# Redesigning a minibinder against a Lactobacillaceae major tail protein

The target is the major tail protein from Lactobacillaceae: MTDTKNDTVKLVTGVSDAFLVMKTASETSNSAPTYDTQVWRLPTLKKVGFKGNGKSVDIYGSSKKFATISQETGVEVSVSHLGFPIELLDLMRGEVAKNGVTFTTTTPKSLPEFAFGFIGNKQDGEHDGIWLPSVTLDPAMNEEWETGEDEFKEADLDMTLNAAGLRNSQVYATKYSSMRESAADFSIENFFKQVIFDEESLAAAVSAATTPASEG

The starting binder is: SEEEAEERARELFVELIRENMPGASEEELEGAAEAFRLYVRLLREAEEAGESPVNQFMKFIAEGEDVSEEALNFFFLVDDVYDRLIERARS

The predicted pose of the binder on its target:
């Protein structure tokens, strides 16, 4: 009667897309966060790793563990990619371009908060989806430019994100898996149409997935 | 008992890894077993805190607890199949 998709383990084969949504209002201890309606889908994602207190693990990637020494507490998320749109990078840095020019200052401000998500691919078309609902860009991120006599090469870009628990709930991450029996009526595309960060946002996303989209 | 079901489910998980990774080293199989034990521990802590096991895992990483590299790699796979394996272990 019931078909069980979980009779076998499906191994991770890589990552595919990243997703990013800017917060429009940060949560308080008594209020939920709000997010922009714009979901940035970023097909240039190469690798994602999680790290705390000096340990690093390549959970979604084909390469061996990447280890980095860190002195910050919390969860660092290392991301390897081929480039994000400049408009998105400006948003992540809290910068506004004027006449194509941005001003980067050393004076710290509140860093913009956003949600970061990605797809972990598995064997036989199975997949995981993960949202990290409260993330900031690490301000020590480096851009590397090569000039001179060396051959120009396309370079993987590395960025470090700092993931924290939501202030109202302490949720650090939500995870969808196509392998779970409970996933039968909810797709990874439904999961990534908006940030899923609590039961209310999940219920809204499930309701939207089962209701025809229309103006009336 | 609950402990017996967890032990049986752990054995089932390691067998699934062996079947799906036929070249898995003994180190990888031990990592799979360790990941399962970690998952069971974090599940108990998550239930006490009213949180998901994945969220408890993120807190565990943030605190820098010692866990083998192999165990960290397998944790999310355990989360994918745990409910099924524990149900099978009880029957």
């Amino acid at each position: 009667m019931t078909d069980t998709k979980n009779d076998t383990v499906k191994l991770v084969t890589g990552v595919s897309d990243a997703f990013l949504v800017m917060k429009t209002a940060s949560e308080t201890s008594n209020s939920a966060p709000t997010y922009d309606t714009q979901v940035w889908r970023l097909p240039t994602l190469k690798k994602v790793g999680f790290k705390g207190n000096g340990k690093s693990v390549d959970i979604y990637g084909s390469s061996k563990k990447f280890a980095t020494i860190s002195q910050e507490t919390g969860v660092e998320v290392s991301v390897s990619h081929l480039g994000f749109p400049i408009e998105l990078l400006d948003l992540m840095r809290g910068e506004v371009a004027k006449n194509g020019v941005t001003f980067t200052t050393t004076t710290p401000k509140s860093l913009p908060e956003f949600a970061f998500g990605f797809i972990g691919n598995k064997q036989d078309g199975e997949h995981d989806g993960i949202w990290l609902p409260s993330v900031t860009l690490d301000p020590a991120m480096n851009e590397e430019w090569e000039t001179g006599e060396d051959e120009f090469k396309e370079a993987d870009l590395d960025m470090t994100l700092n993931a924290a628990g939501l202030r109202n709930s302490q949720v650090y991450a939500t995870k969808y898996s196509s392998m779970r029996e409970s996933a039968a009526d909810f797709s990874i595309e439904n999961f990534f149409k908006q940030v899923i960060f609590d039961e209310e946002s999940l219920a809204a996303a499930v309701s939207a997935a089962t209701t025809p989209a229309s103006e009336g | 008992s609950e402990e017996e079901a967890e032990e049986r489910a752990r054995e089932l998980f390691v067998e699934l890894i062996r079947e799906n990774m036929p070249g898995a080293s003994e180190e990888e199989l031990e990592g799979a077993a360790e990941a399962f034990r970690l998952y069971v521990r974090l599940l108990r802590e998550a239930e006490e805190a009213g949180e998901s096991p994945v969220n408890q895992f993120m807190k565990f990483i943030a605190e820098g607890e010692d866990v083998s590299e192999e165990a960290l790699n397998f944790f999310f796979l355990v989360d994918d199949v745990y409910d099924r394996l524990i149900e099978r272990a009880r029957s």

Nothing here is measured: the structures and the effects on binding are all computed predictions.

## 1. R84E

Given R84E, the variant is expected to fall short of the starting design in binding the target. Binder R84, on helix 4, rests against target N6. The glutamate variant cannot be placed reliably, so it is unclear whether the lost contact or the reversed charge matters. The starting design remains the current lead.

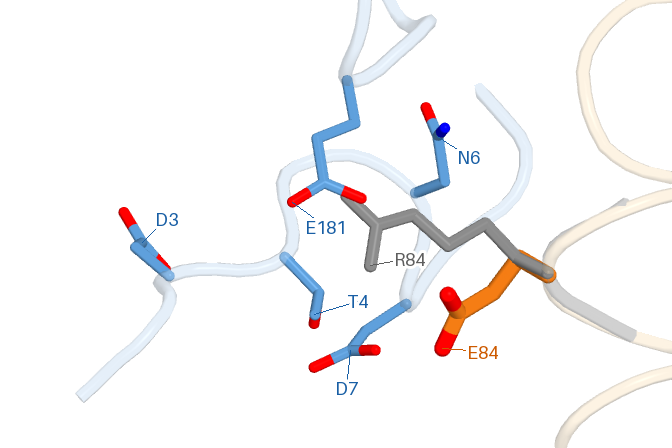
R84E overlaid on the earlier pose, with the old side chain gray, the new one orange, and target D3, T4, N6, D7 and E181 blue. The close-ups each come from a single predicted structure, whose polar contacts are dashed; some don't hold up in repeat predictions, and the text doesn't count them.

## 2. M21F

Put simply, M21F is predicted to make this binder stick less tightly. Binder M21 sits in a loop and leans on target L11. Phenylalanine is also hydrophobic, but its rigid ring may fit less well than flexible methionine. There is no dependable pose to check that against, and M21 stays.

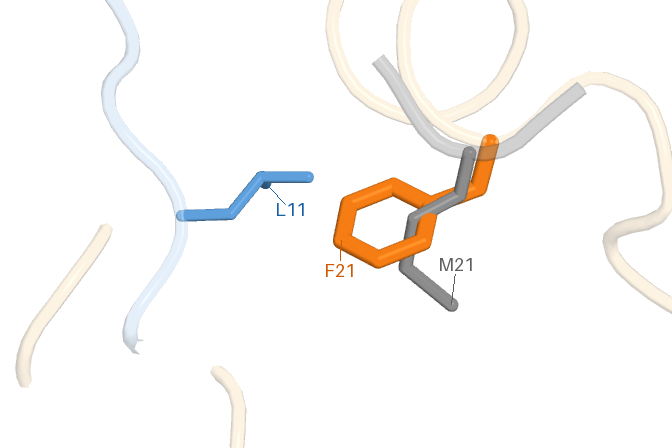
M21F beside target L11.

## 3. N55T

The N55T swap decreases the binder's computed affinity. From helix 3, binder N55 hydrogen-bonds to the backbone of target Q170, Y172 and A173 and nestles against V171 and Y172. The variant's placement is uncertain, but threonine, shorter and lacking the amide, probably cannot reproduce that network. The swap is dropped.

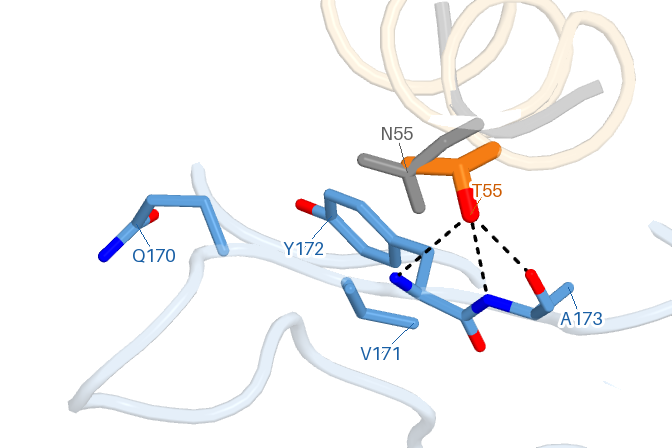
N55T with target Q170, V171, Y172 and A173.

## 4. D66Q

The calculations indicate that D66Q disfavors complex formation. Binder D66, a loop residue, only grazes target K55, and the variant has no well-defined pose. Losing a negative charge near a lysine could matter, but so faint a contact does not really explain the result. D66 is retained.

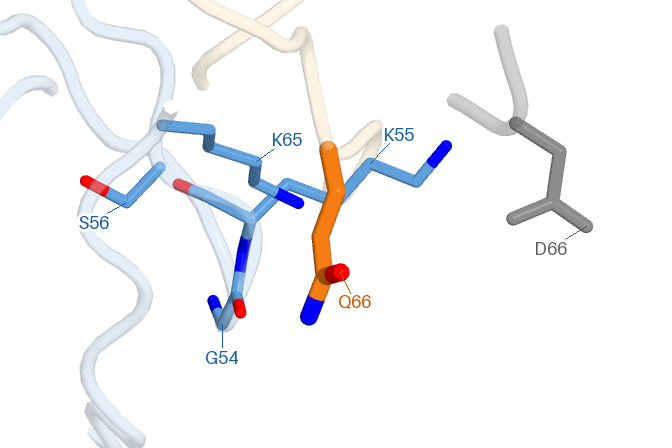
D66Q overlaid on the earlier pose, with target G54, K55, S56 and K65.

## 5. I61L

Carrying I61L, the binder is expected to attach less firmly. Binder I61, on helix 3, brushes the target stretch from F50 to N53. Leucine is the same size but branches differently, so shape may be the issue, though the model offers no trustworthy geometry for it. The current lead is unchanged.

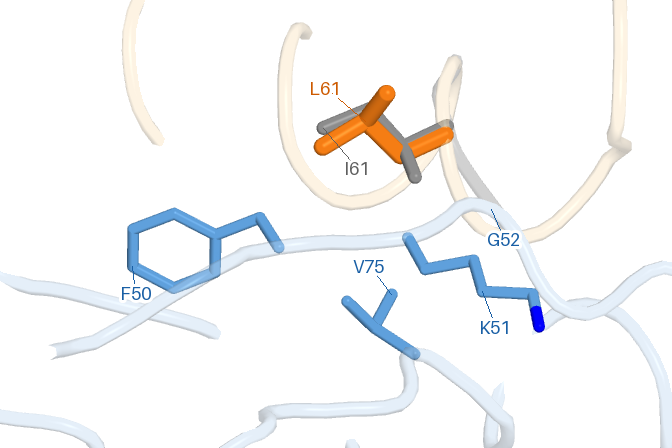
I61L with target F50, K51, G52 and V75.

## 6. D80E

Judged against the current lead, D80E confers diminished predicted binding. Binder D80, on helix 4, forms salt bridges with target K122 and K175 and a hydrogen bond with S177, while lying close to the like-charged D128. A longer acid might miss those partners or crowd D128, but the variant's pose is too uncertain to tell. Aspartate stays.

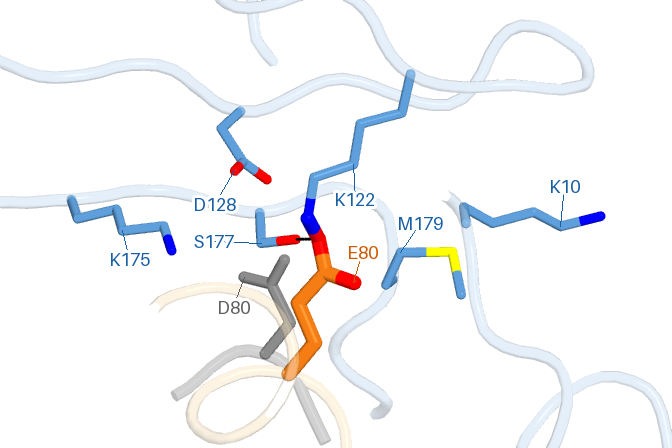
D80E among target K10, K122, D128, K175, S177 and M179.

## 7. L77D

Given L77D, the variant is expected to surpass the current lead in binding the target. Binder L77, on helix 4, lies against target V9. Aspartate instead touches target L11 and forms a salt bridge with K122, while binder I17 also settles against L11.

The likely lesson is that a position making a hydrophobic contact can do better with an acid when a target lysine is within reach. L77D is carried forward.

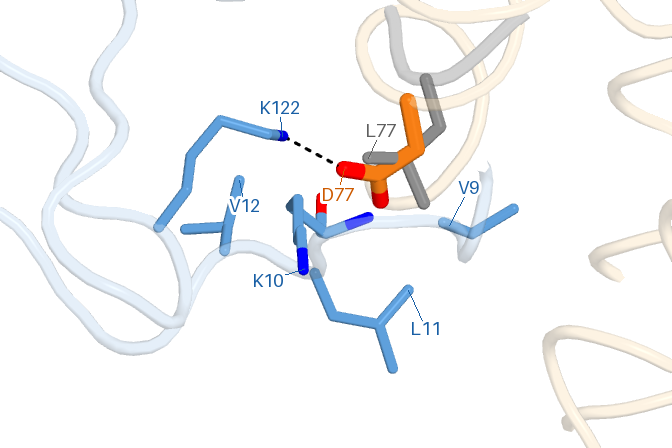
L77D with target V9, K10, L11, V12 and K122.

## 8. N55Y

With N55Y, the binder is predicted to stick far less tightly. In the current lead, binder N55 still bonds to the backbone of target Q170, Y172 and A173 and touches V171. No reliable pose emerges for tyrosine, whose ring is presumably too bulky to put a polar group where the amide sits. The swap is discarded.

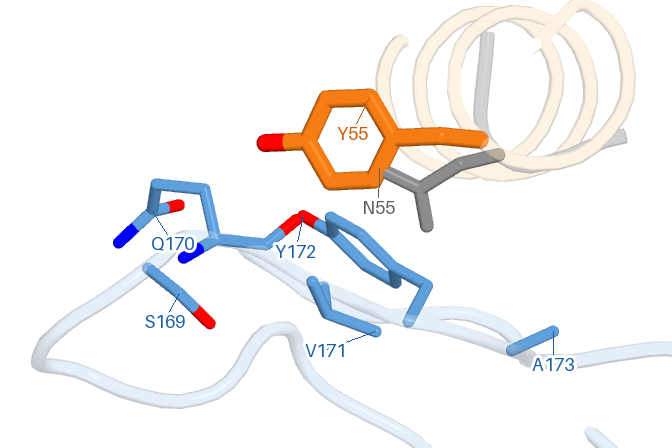
N55Y overlaid on the earlier pose, with target S169 through A173.

## 9. N55F

The N55F swap sharply decreases modelled affinity. Phenylalanine's side chain cannot make the hydrogen bonds that binder N55 offers the target backbone, and again the variant cannot be positioned with confidence. Together with threonine and tyrosine, this suggests that the site needs a compact amide and tolerates aromatic bulk especially poorly. N55 stays.

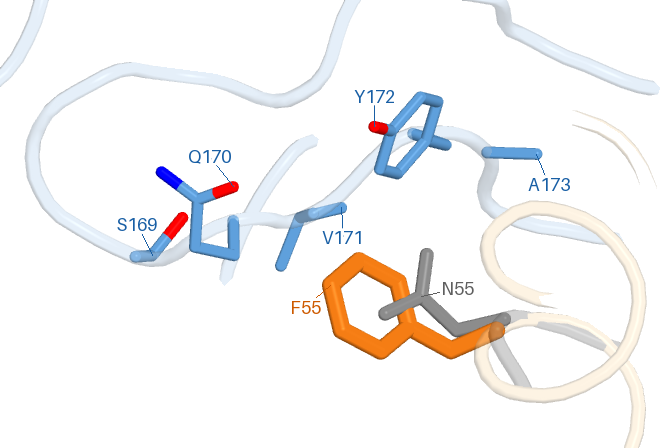
N55F overlaid on the earlier pose, with target S169 through A173.

## 10. N20L

In the calculations, N20L disfavors complex formation. Binder N20, on helix 1, rests on target L11, which looks like a natural partner for another leucine. The variant has no settled pose, however, and that contact alone does not account for the loss. The current lead keeps N20.

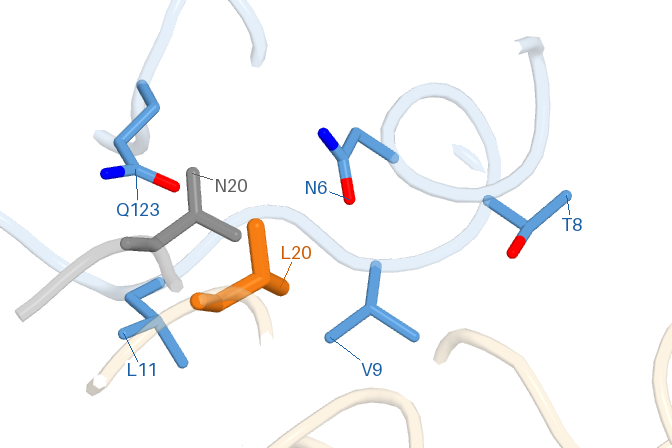
N20L with target N6, T8, V9, L11 and Q123.

## 11. E51Q/F74Y

Carrying E51Q/F74Y, the binder is predicted to attach more firmly. Binder E51, in a loop, hardly reaches target S169, whereas Q51 hydrogen-bonds to its backbone. An amide can donate a hydrogen bond where a carboxylate cannot, which may explain the new contact. On binder helix 4, neither F74 nor Y74 has a consistent target contact at this step.

Elsewhere, binder N55 regains its packing against target Y172, and binder M58 loses contact with target A173. Because the swaps arrive together, neither can be credited alone. Both join the current lead.

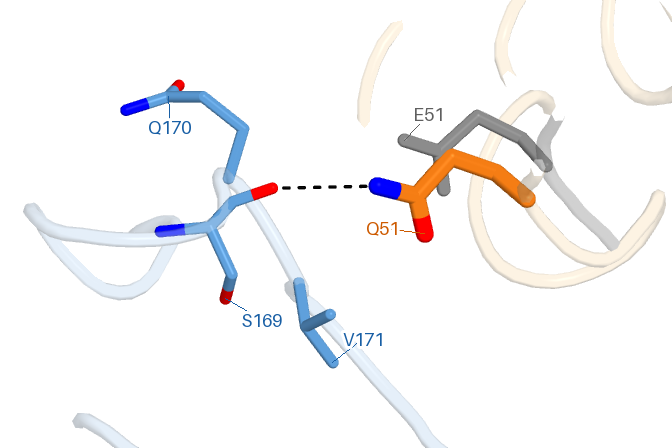
E51Q with target S169, Q170 and V171.

## 12. N20Q

Judged against the current lead, N20Q confers weaker computed binding. Binder N20 and its replacement both lie against target L11, so the contacts leave the difference unexplained. Leucine and glutamine are both bulkier than asparagine, which hints at a size preference. The swap is not kept.

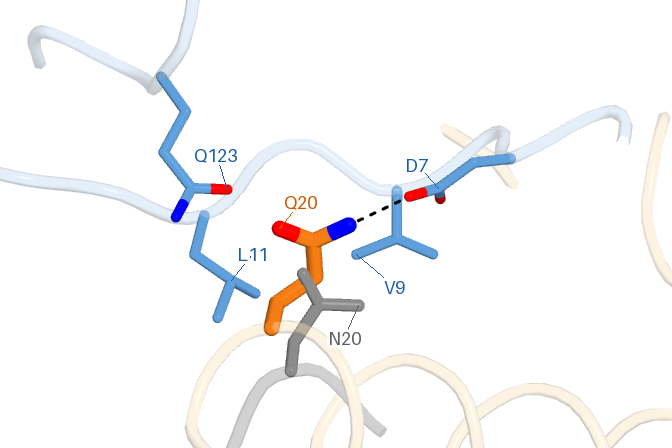
N20Q with target D7, V9, L11 and Q123.

## 13. L16D

Given L16D, the variant is expected to bind better than the current lead. Binder L16, on helix 1, simply leans on target V9. Aspartate keeps that contact, also touches T8, and hydrogen-bonds to the V9 backbone.

Other contacts shift too. Binder N20 leaves target L11, bonds to the V9 backbone and uses its own backbone to bond with target Q123. Binder R88 gains a hydrogen bond to the backbone of target D7. The target's N-terminal loop seems to offer backbone groups that a leucine side chain cannot satisfy. L16D is carried forward.

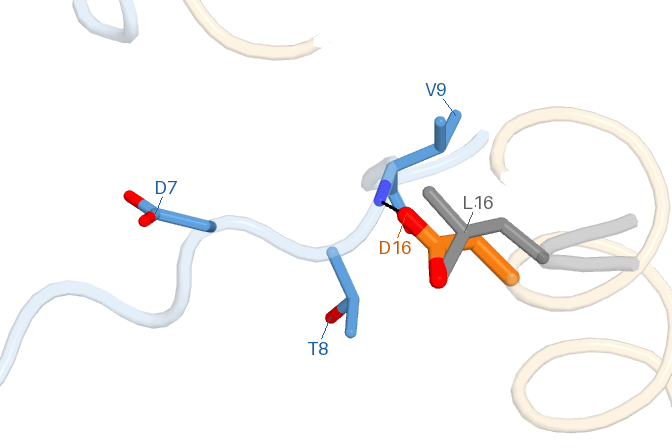
L16D with target D7, T8 and V9.

## 14. D77W

Put simply, D77W makes the modelled binder stick far less tightly. Binder D77 has a salt bridge with target K122, which tryptophan trades for packing across V9, L11 and V12. Binder N20 returns to target L11 and binder R84 meets target D7, but hydrogen bonds disappear between binder N20 and target Q123 and between the backbones of binder A62 and target G54.

Aspartate now outranks both leucine and tryptophan here, suggesting that the charge pair is worth more than hydrophobic surface. D77 stays.

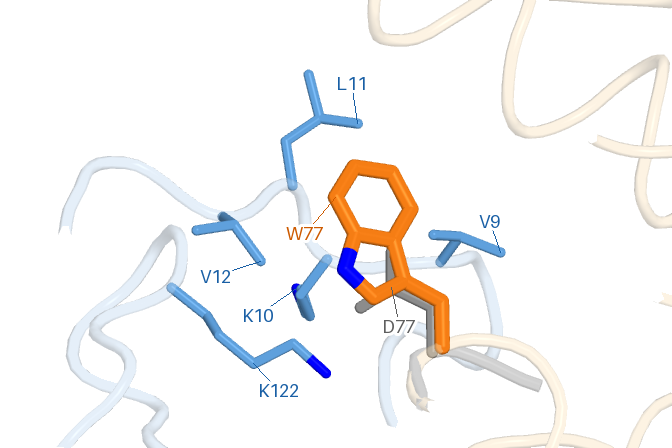
D77W with target V9, K10, L11, V12 and K122.

## 15. N73H

The N73H swap leaves predicted affinity about the same. Binder N73, on helix 4, has no lasting contact with the target, and histidine only skims target V12. That fits a position at the edge of the interface, and the current lead is kept as it is.

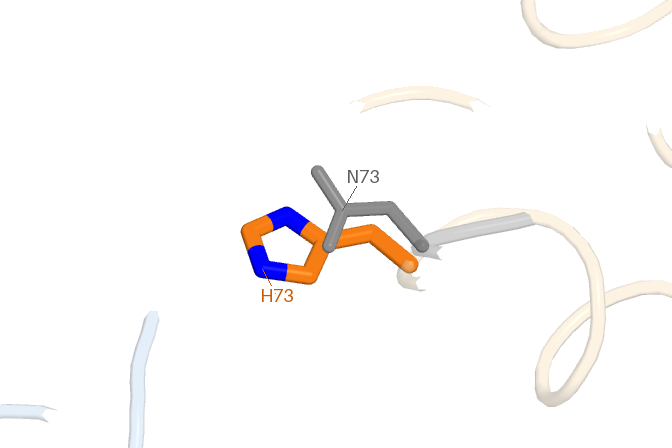
N73H, with no target residue close enough to be drawn.

## The resulting design

The best design overall carries L16D/E51Q/F74Y/L77D: SEEEAEERARELFVEDIRENMPGASEEELEGAAEAFRLYVRLLREAEEAGQSPVNQFMKFIAEGEDVSEEALNYFFDVDDVYDRLIERARS

It is predicted to bind far better than the starting design, although confidence in the modelled interface is only moderate.

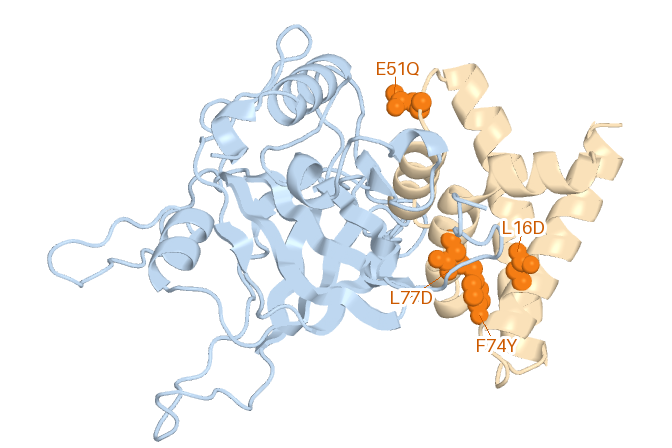
The whole final complex, with the target pale blue, the binder pale orange and the side chains that differ from the start as orange spheres.

## What this target wants from a binder

The predictions favor an acidic face on binder helix 4. D77 pairs with target K122, D79 with K175 and R180, and D80 with K122 and K175. Length seems to count as well as charge, since aspartate is preferred to glutamate at position 80.

They also favor polar side chains that engage the backbone of target loops. Binder N55, facing target Q170 to A173, is the clearest case, joined by binder D16 and N20 at target V9. Binder Q51 fits this theme, but is supported only together with Y74, which touches target L11 in the final model.

Hydrophobic contacts complete the modelled interface. Binder F13, I17, M21 and V81 cover target V9 and L11, while binder M58, I61, L72 and F76 gather around target F50 and V75. Of these, only M21 and I61 are tested, and each is preferred to a conservative replacement.

The predictions argue against replacing N55, above all with an aromatic, and against hydrophobic residues at 77 or bulkier ones at 20. They also disfavor D66Q and R84E, for less clear reasons. Where a target lysine or free backbone group is within reach, they tend to favor a short, matching polar side chain over extra hydrophobic bulk.